Reading a nanobody interface on a DUF7793 protein

The surface this nanobody covers takes in the target's N-terminal stretch, a nearby strand with its loops, and parts of two helices. The target is a DUF7793 domain-containing protein from a Bacteroidota bacterium, possibly just one domain of it. All structures and binding outcomes here are computed, not measured.

Target sequence: MEIKQHKVQIKHSEIFLDEEGILWLVPDADADIDLEEVKACYDTYEKMGFNKDNKVLQIIDIKGSASLTKEARDFAVANGSKFFLASAVISNNLSVRLIVNFFNLFYKSQPVPFKMFDSEENAKKWLRKFLQ

Starting nanobody: QVQLAETGGGLVQPGGARTLSCAASESIESLFAMGWYRQAPGKPRELVAEIWQSGDINYGDSLKGRFTISRDNAANTVNLQMNNLAPEDTALYYCNAVYYTNHKAKNYWGQGTQVTVSS

Numbering runs sequentially along each chain, without an antibody scheme. Each variant makes one replacement in the incumbent, the best design so far, and is compared with it.

Q: The binder's Asn58, in CDR2, hydrogen-bonds to the backbone of target Lys7. Is Asn58 to Gln positive, negative or null for predicted affinity?

A: Negative, most likely. The variant cannot be placed on the target with confidence. Gln keeps the amide but adds a methylene, which may carry it past its backbone partner. Asn stays.

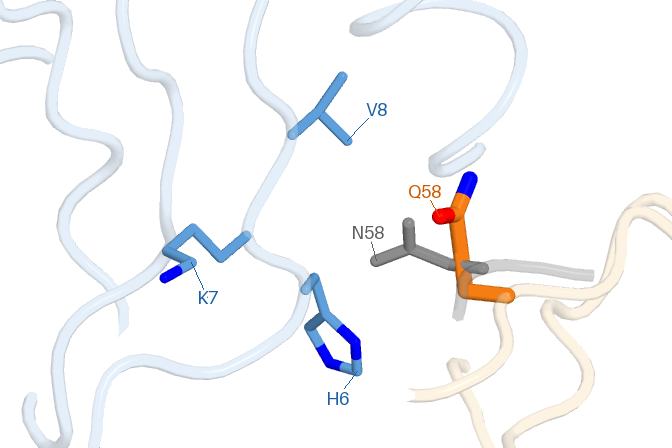
Asn58 to Gln beside target His6, Lys7 and Val8, with the old side chain gray, the new one orange and the target's residues blue. The close-ups each come from a single predicted structure, whose polar contacts are dashed; the discussion ignores those that don't recur across predictions.

Q: Asn102, in the binder's CDR3, only grazes target Leu131. Is Asn102 to Val a neutral change?

A: No, it is predicted to be highly detrimental, and no reliable pose emerges. So faint a contact does not explain this. Asn tolerates backbone angles that β-branched Val resists, so the loop's shape may be at stake. Asn stays.

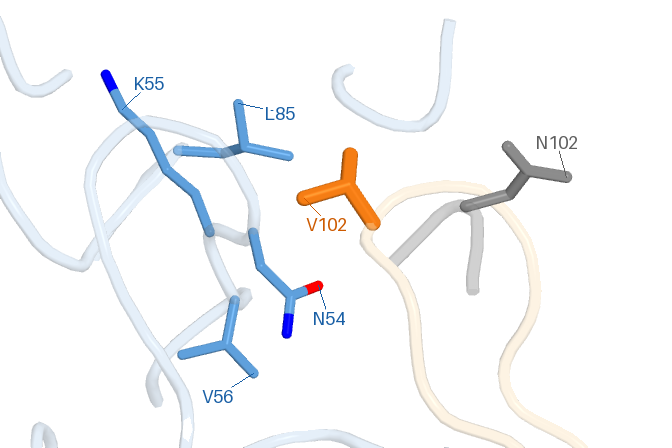
Asn102 to Val, with target Asn54, Lys55, Val56 and Leu85.

Q: Trp52, in the binder's CDR2, rests against target Val8, Lys47 and Met48. Does Trp52 to Phe do anything to binding?

A: Yes, it strengthens predicted binding, and the variant becomes the incumbent. Phe52 lies against target His6 and Met48, while the binder's Ser54 loses its hydrogen bond to the backbone of target Lys47. The smaller ring probably fits more neatly between His6 and Met48.

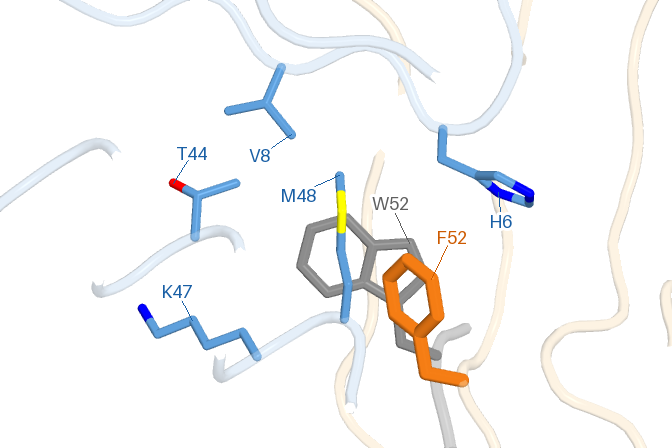
Trp52 to Phe, with target His6, Val8, Thr44, Lys47 and Met48.

Q: The binder's Ala33, in CDR1, just brushes target His6. A quick check on Ala33 to Gly: gain, loss or wash?

A: A large predicted loss, with the binding arrangement left uncertain. Removing the methyl may open a gap and loosen the backbone next to the binder's Phe32, which contacts the target. Ala stays.

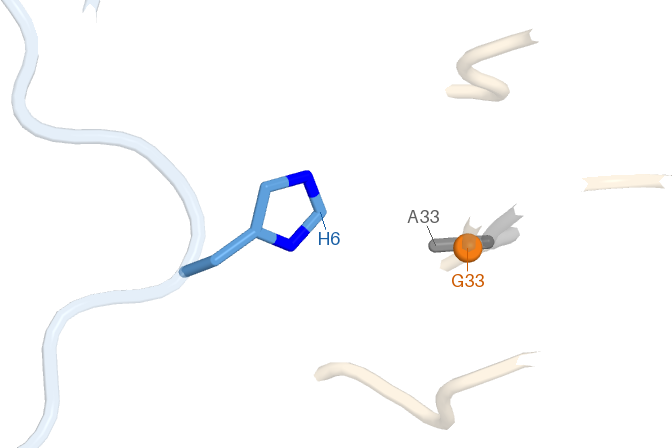
Ala33 to Gly, with target His6.

Q: Ile57, in the binder's CDR2, has no lasting contact with the target. Does Ile57 to Thr favour binding or disfavour it?

A: The prediction favours it, and this variant is the new incumbent. The backbone of Thr57 hydrogen-bonds to target Lys47. Since that bond does not use the side chain, the benefit may be indirect, with the more polar residue letting CDR2 settle differently.

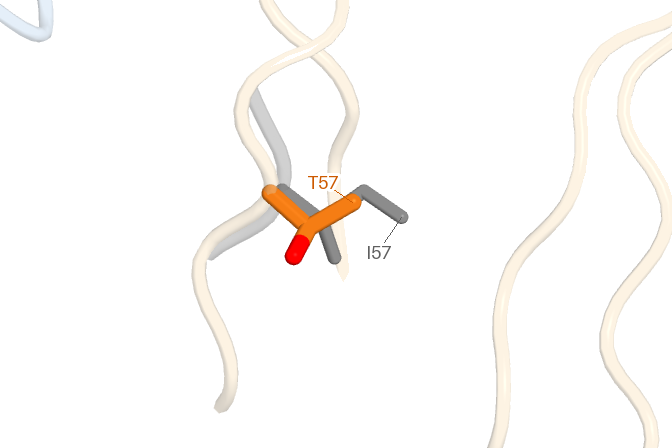
Ile57 to Thr, with no target residue near enough to be drawn.

Q: Glu50, in the binder's CDR2, both touches and hydrogen-bonds to target His6. Following Glu50 to Phe, how does the binder compare with the incumbent?

A: It is predicted to bind worse. The new ring still touches His6 but cannot make the hydrogen bond. The binder's Phe52 moves from His6 to target Val8, and Thr57 loses its bond. Added packing elsewhere apparently cannot make up for losing a polar partner for the histidine. Glu stays.

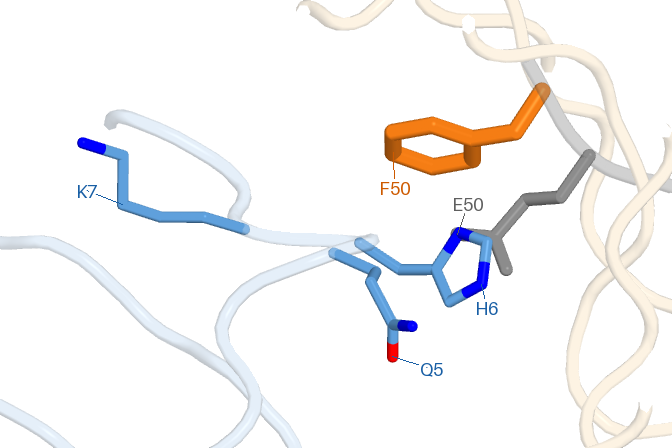
Glu50 to Phe, with target Gln5, His6 and Lys7.

Q: His103, in the binder's CDR3, lies against target Lys55, Leu85 and Leu131 and hydrogen-bonds to the Lys55 backbone. How would you rate His103 to Tyr: positive, negative or null?

A: Strongly negative for predicted affinity. Tyr touches the same residues but loses the hydrogen bond. Its hydroxyl probably sits too far out to stand in for a ring nitrogen. His stays.

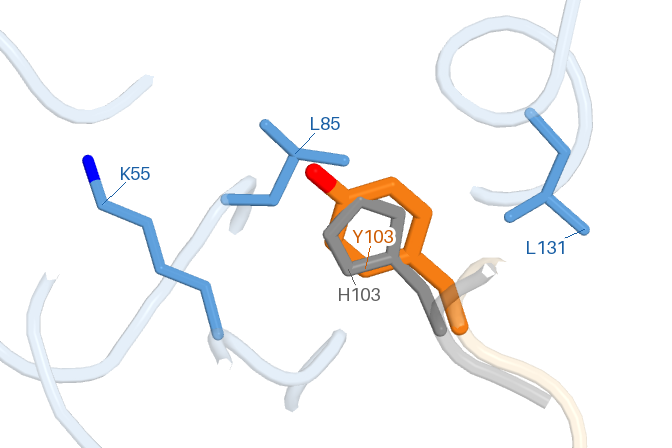
His103 to Tyr, with target Lys55, Leu85 and Leu131.

Q: The binder's Ala105, in CDR3, shares a backbone-to-backbone hydrogen bond with target Glu20. Is Ala105 to Val neutral as far as binding goes?

A: No, it is modelled as detrimental. Val reaches target Leu17 and Glu19, but the Glu20 bond disappears. So do the bond from binder Tyr100 to target Gly21 and the salt bridge from binder Asp61 to target Lys7. Extra bulk may hold the backbones apart, despite some new contacts elsewhere. Ala stays.

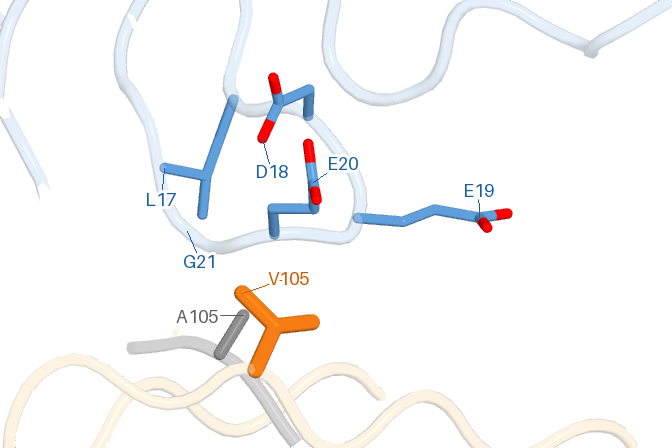
Ala105 to Val, with target Leu17 through Gly21.

Q: Tyr100, in the binder's CDR3, packs against target Leu17, Gly21, Phe50 and Val56 and hydrogen-bonds to the Gly21 backbone. Does Tyr100 to Thr affect binding at all?

A: Yes, it greatly weakens predicted binding, leaving no trustworthy pose. Thr has a hydroxyl too, but is probably too short to reach this largely nonpolar patch. Tyr stays.

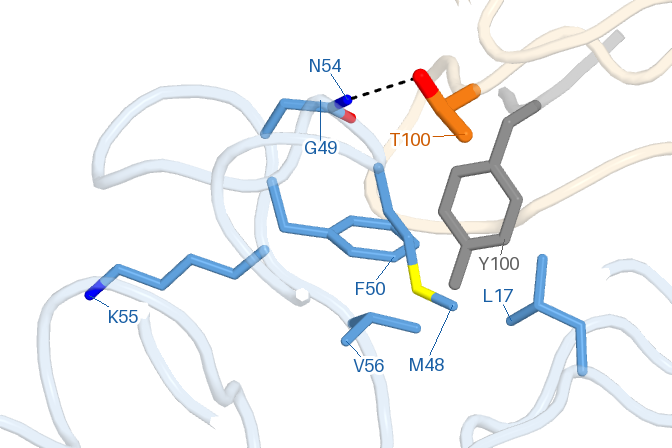
Tyr100 to Thr, with target Leu17, Met48 through Phe50, and Asn54 through Val56.

Q: Asp56, in the binder's CDR2, leans on target Lys47. Is Asp56 to Gly a gain, a loss or a wash?

A: A predicted loss. Gly hardly meets Lys47. The binder's Ser54 regains its bond there, but framework residues Tyr37 and Arg45 lose contacts with the target's N-terminal stretch. Asp may help by placing a negative charge near the lysine, and it is kept.

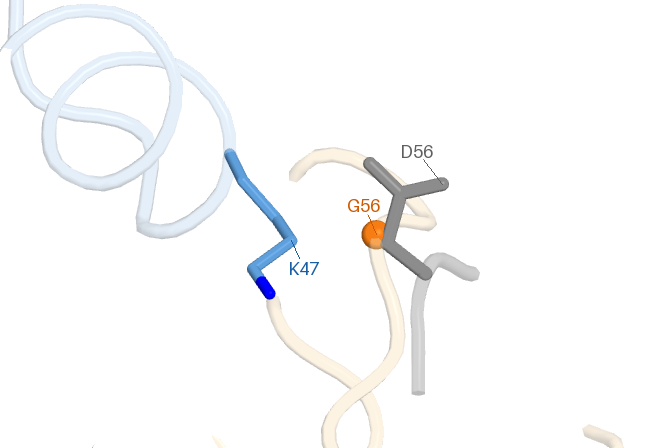
Asp56 to Gly, with target Lys47.

Q: The binder's Phe52 sits against target His6 and Met48. Would Phe52 to Ile favour or disfavour binding?

A: The model disfavours it. Ile keeps His6 but loses Met48, and the pose shifts. New contacts form around His6, while the binder's Tyr37 and Arg45 let go of target Ile3, and Tyr37 loses its His6 backbone bond. Taken with Trp, this suggests the site suits a flat ring of modest size. Phe stays.

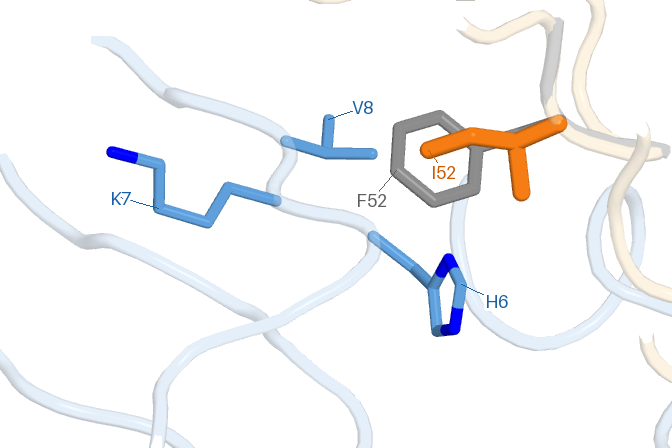
Phe52 to Ile, with the old binder laid onto the new pose, beside target His6, Lys7 and Val8.

Q: The binder's Ala105 is backbone-bonded to target Glu20. After Ala105 to Gly, how does the variant compare with the incumbent?

A: It is expected to bind far worse, and its placement is uncertain. Gly could make the same bond in principle, so its flexibility may be the problem. Ala, which is kept, seems to steady the loop without the bulk of Val.

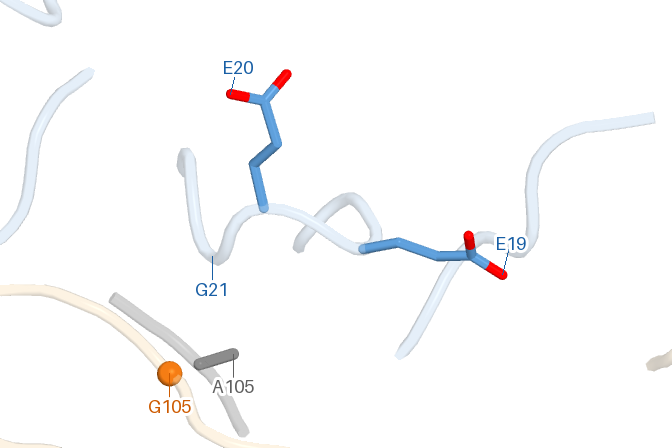
Ala105 to Gly, with target Glu19, Glu20 and Gly21.

Q: The binder's Asn58 bonds to the backbone of target Lys7. Is Asn58 to Tyr positive, negative or null for affinity?

A: Very negative, by prediction, with no dependable pose. Gln and Tyr are both longer than Asn, suggesting that the bond needs a short polar side chain. Asn stays.

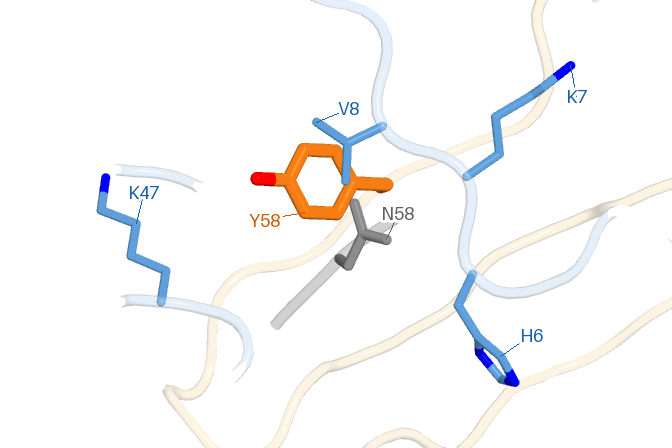
Asn58 to Tyr, with target His6, Lys7, Val8 and Lys47.

Q: The binder's Ala105 meets target Glu20 through its backbone. Is Ala105 to Leu a neutral replacement?

A: No, it is computed to be very detrimental. Leu touches target Gly21 and the Glu20 bond is gone. The binder's Tyr100 also loses its bond to Gly21, and His103 stops packing against target Lys55. As with Val, crowding probably displaces CDR3. Ala stays.

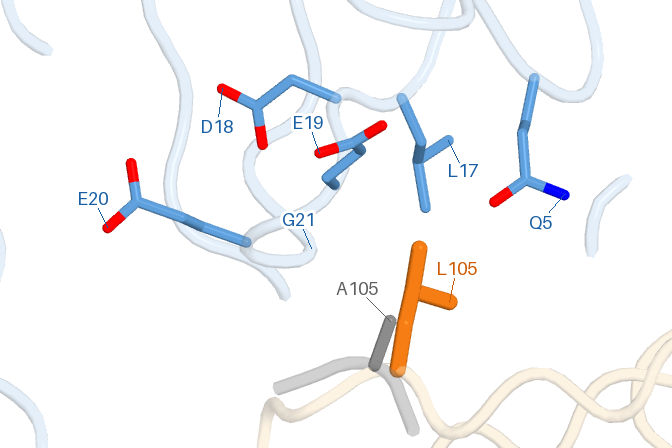
Ala105 to Leu, with target Gln5 and Leu17 through Gly21.

Q: The binder's His103 bonds to the backbone of target Lys55 and touches Lys55, Leu85 and Leu131. Does His103 to Gln change binding?

A: Yes, it weakens predicted binding. Gln keeps the bond, adds one to the backbone of target Gln132, and touches Leu57, Leu85 and Leu131. However, it no longer packs against Lys55, and the binder's Ala105 loses its Glu20 bond. Tyr offers a ring and Gln the bond, but His, which is kept, may do best by offering both.

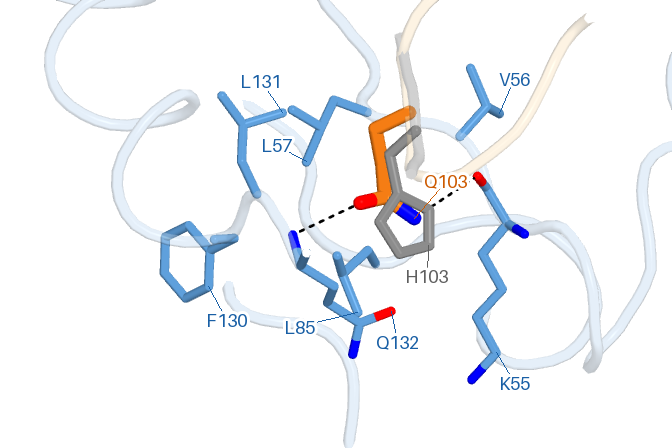
His103 to Gln, with target Lys55 through Leu57, Leu85, and Phe130 through Gln132.

Q: Phe32, in the binder's CDR1, nestles against target His6, Met48 and Phe50. Gain, loss or wash for Phe32 to Met?

A: A large loss in predicted affinity. Met touches target His6 and Leu17 but leaves Met48 and Phe50, and the binder's Thr57, Tyr100 and Ala105 all lose hydrogen bonds. The rigid ring probably anchors the neighbouring loops in a way a flexible chain cannot. Phe stays.

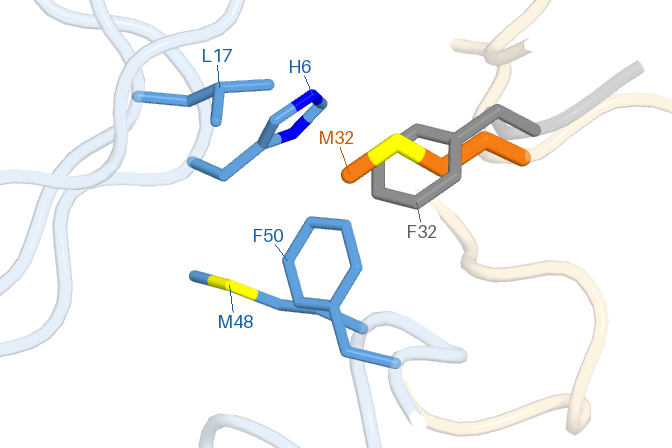
Phe32 to Met, with target His6, Leu17, Met48 and Phe50.

Q: The binder's Tyr100 covers target Leu17, Gly21, Phe50 and Val56, with a bond to the Gly21 backbone. Does Tyr100 to Arg favour binding or disfavour it?

A: It favours predicted binding, and the variant becomes the incumbent. Arg packs only against target Phe50, so the contacts alone do not explain the gain. Unlike Thr it has reach, and its positive charge might interact favourably with the aromatic ring.

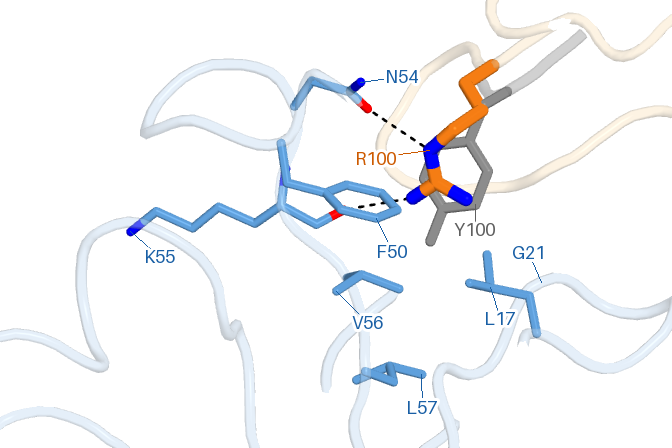
Tyr100 to Arg, with target Leu17, Gly21, Phe50, and Asn54 through Leu57.

The best design overall carries Trp52 to Phe, Ile57 to Thr and Tyr100 to Arg. It is predicted to bind far better than the starting nanobody, with a confidently modelled interface, although the hydrogen bonds from Thr57 and Ala105 no longer appear in it.

Final nanobody: QVQLAETGGGLVQPGGARTLSCAASESIESLFAMGWYRQAPGKPRELVAEIFQSGDTNYGDSLKGRFTISRDNAANTVNLQMNNLAPEDTALYYCNAVYRTNHKAKNYWGQGTQVTVSS

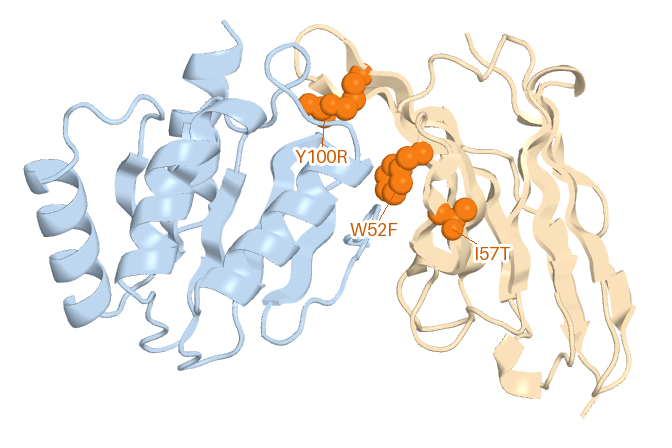
The final complex, with the target pale blue, the binder pale orange and the side chains that differ from the start as orange spheres.

Along the target's N-terminal stretch, the predictions favour polar partners: binder Glu50 for His6 and a short Asn58 for the Lys7 backbone. Binder Tyr37, Arg45, Asp61, Asn96, Asn107 and Trp109 also hold this stretch, but are untested. Around target His6, Met48 and Phe50, the predictions favour phenyl rings at binder positions 32 and 52 and a long side chain at 100, with Arg the best tried. Near target Lys55 and Leu85, they favour His103, which both packs and hydrogen-bonds.

Elsewhere in the binder, the preferred residues are Ala at 33 and 105, Asp at 56, Thr at 57 and Asn at 102. The predictions argue against glycine at 33, 56 or 105, extra bulk at 58 or 105, and giving up a hydrogen bond for a bigger ring at 50 or 103.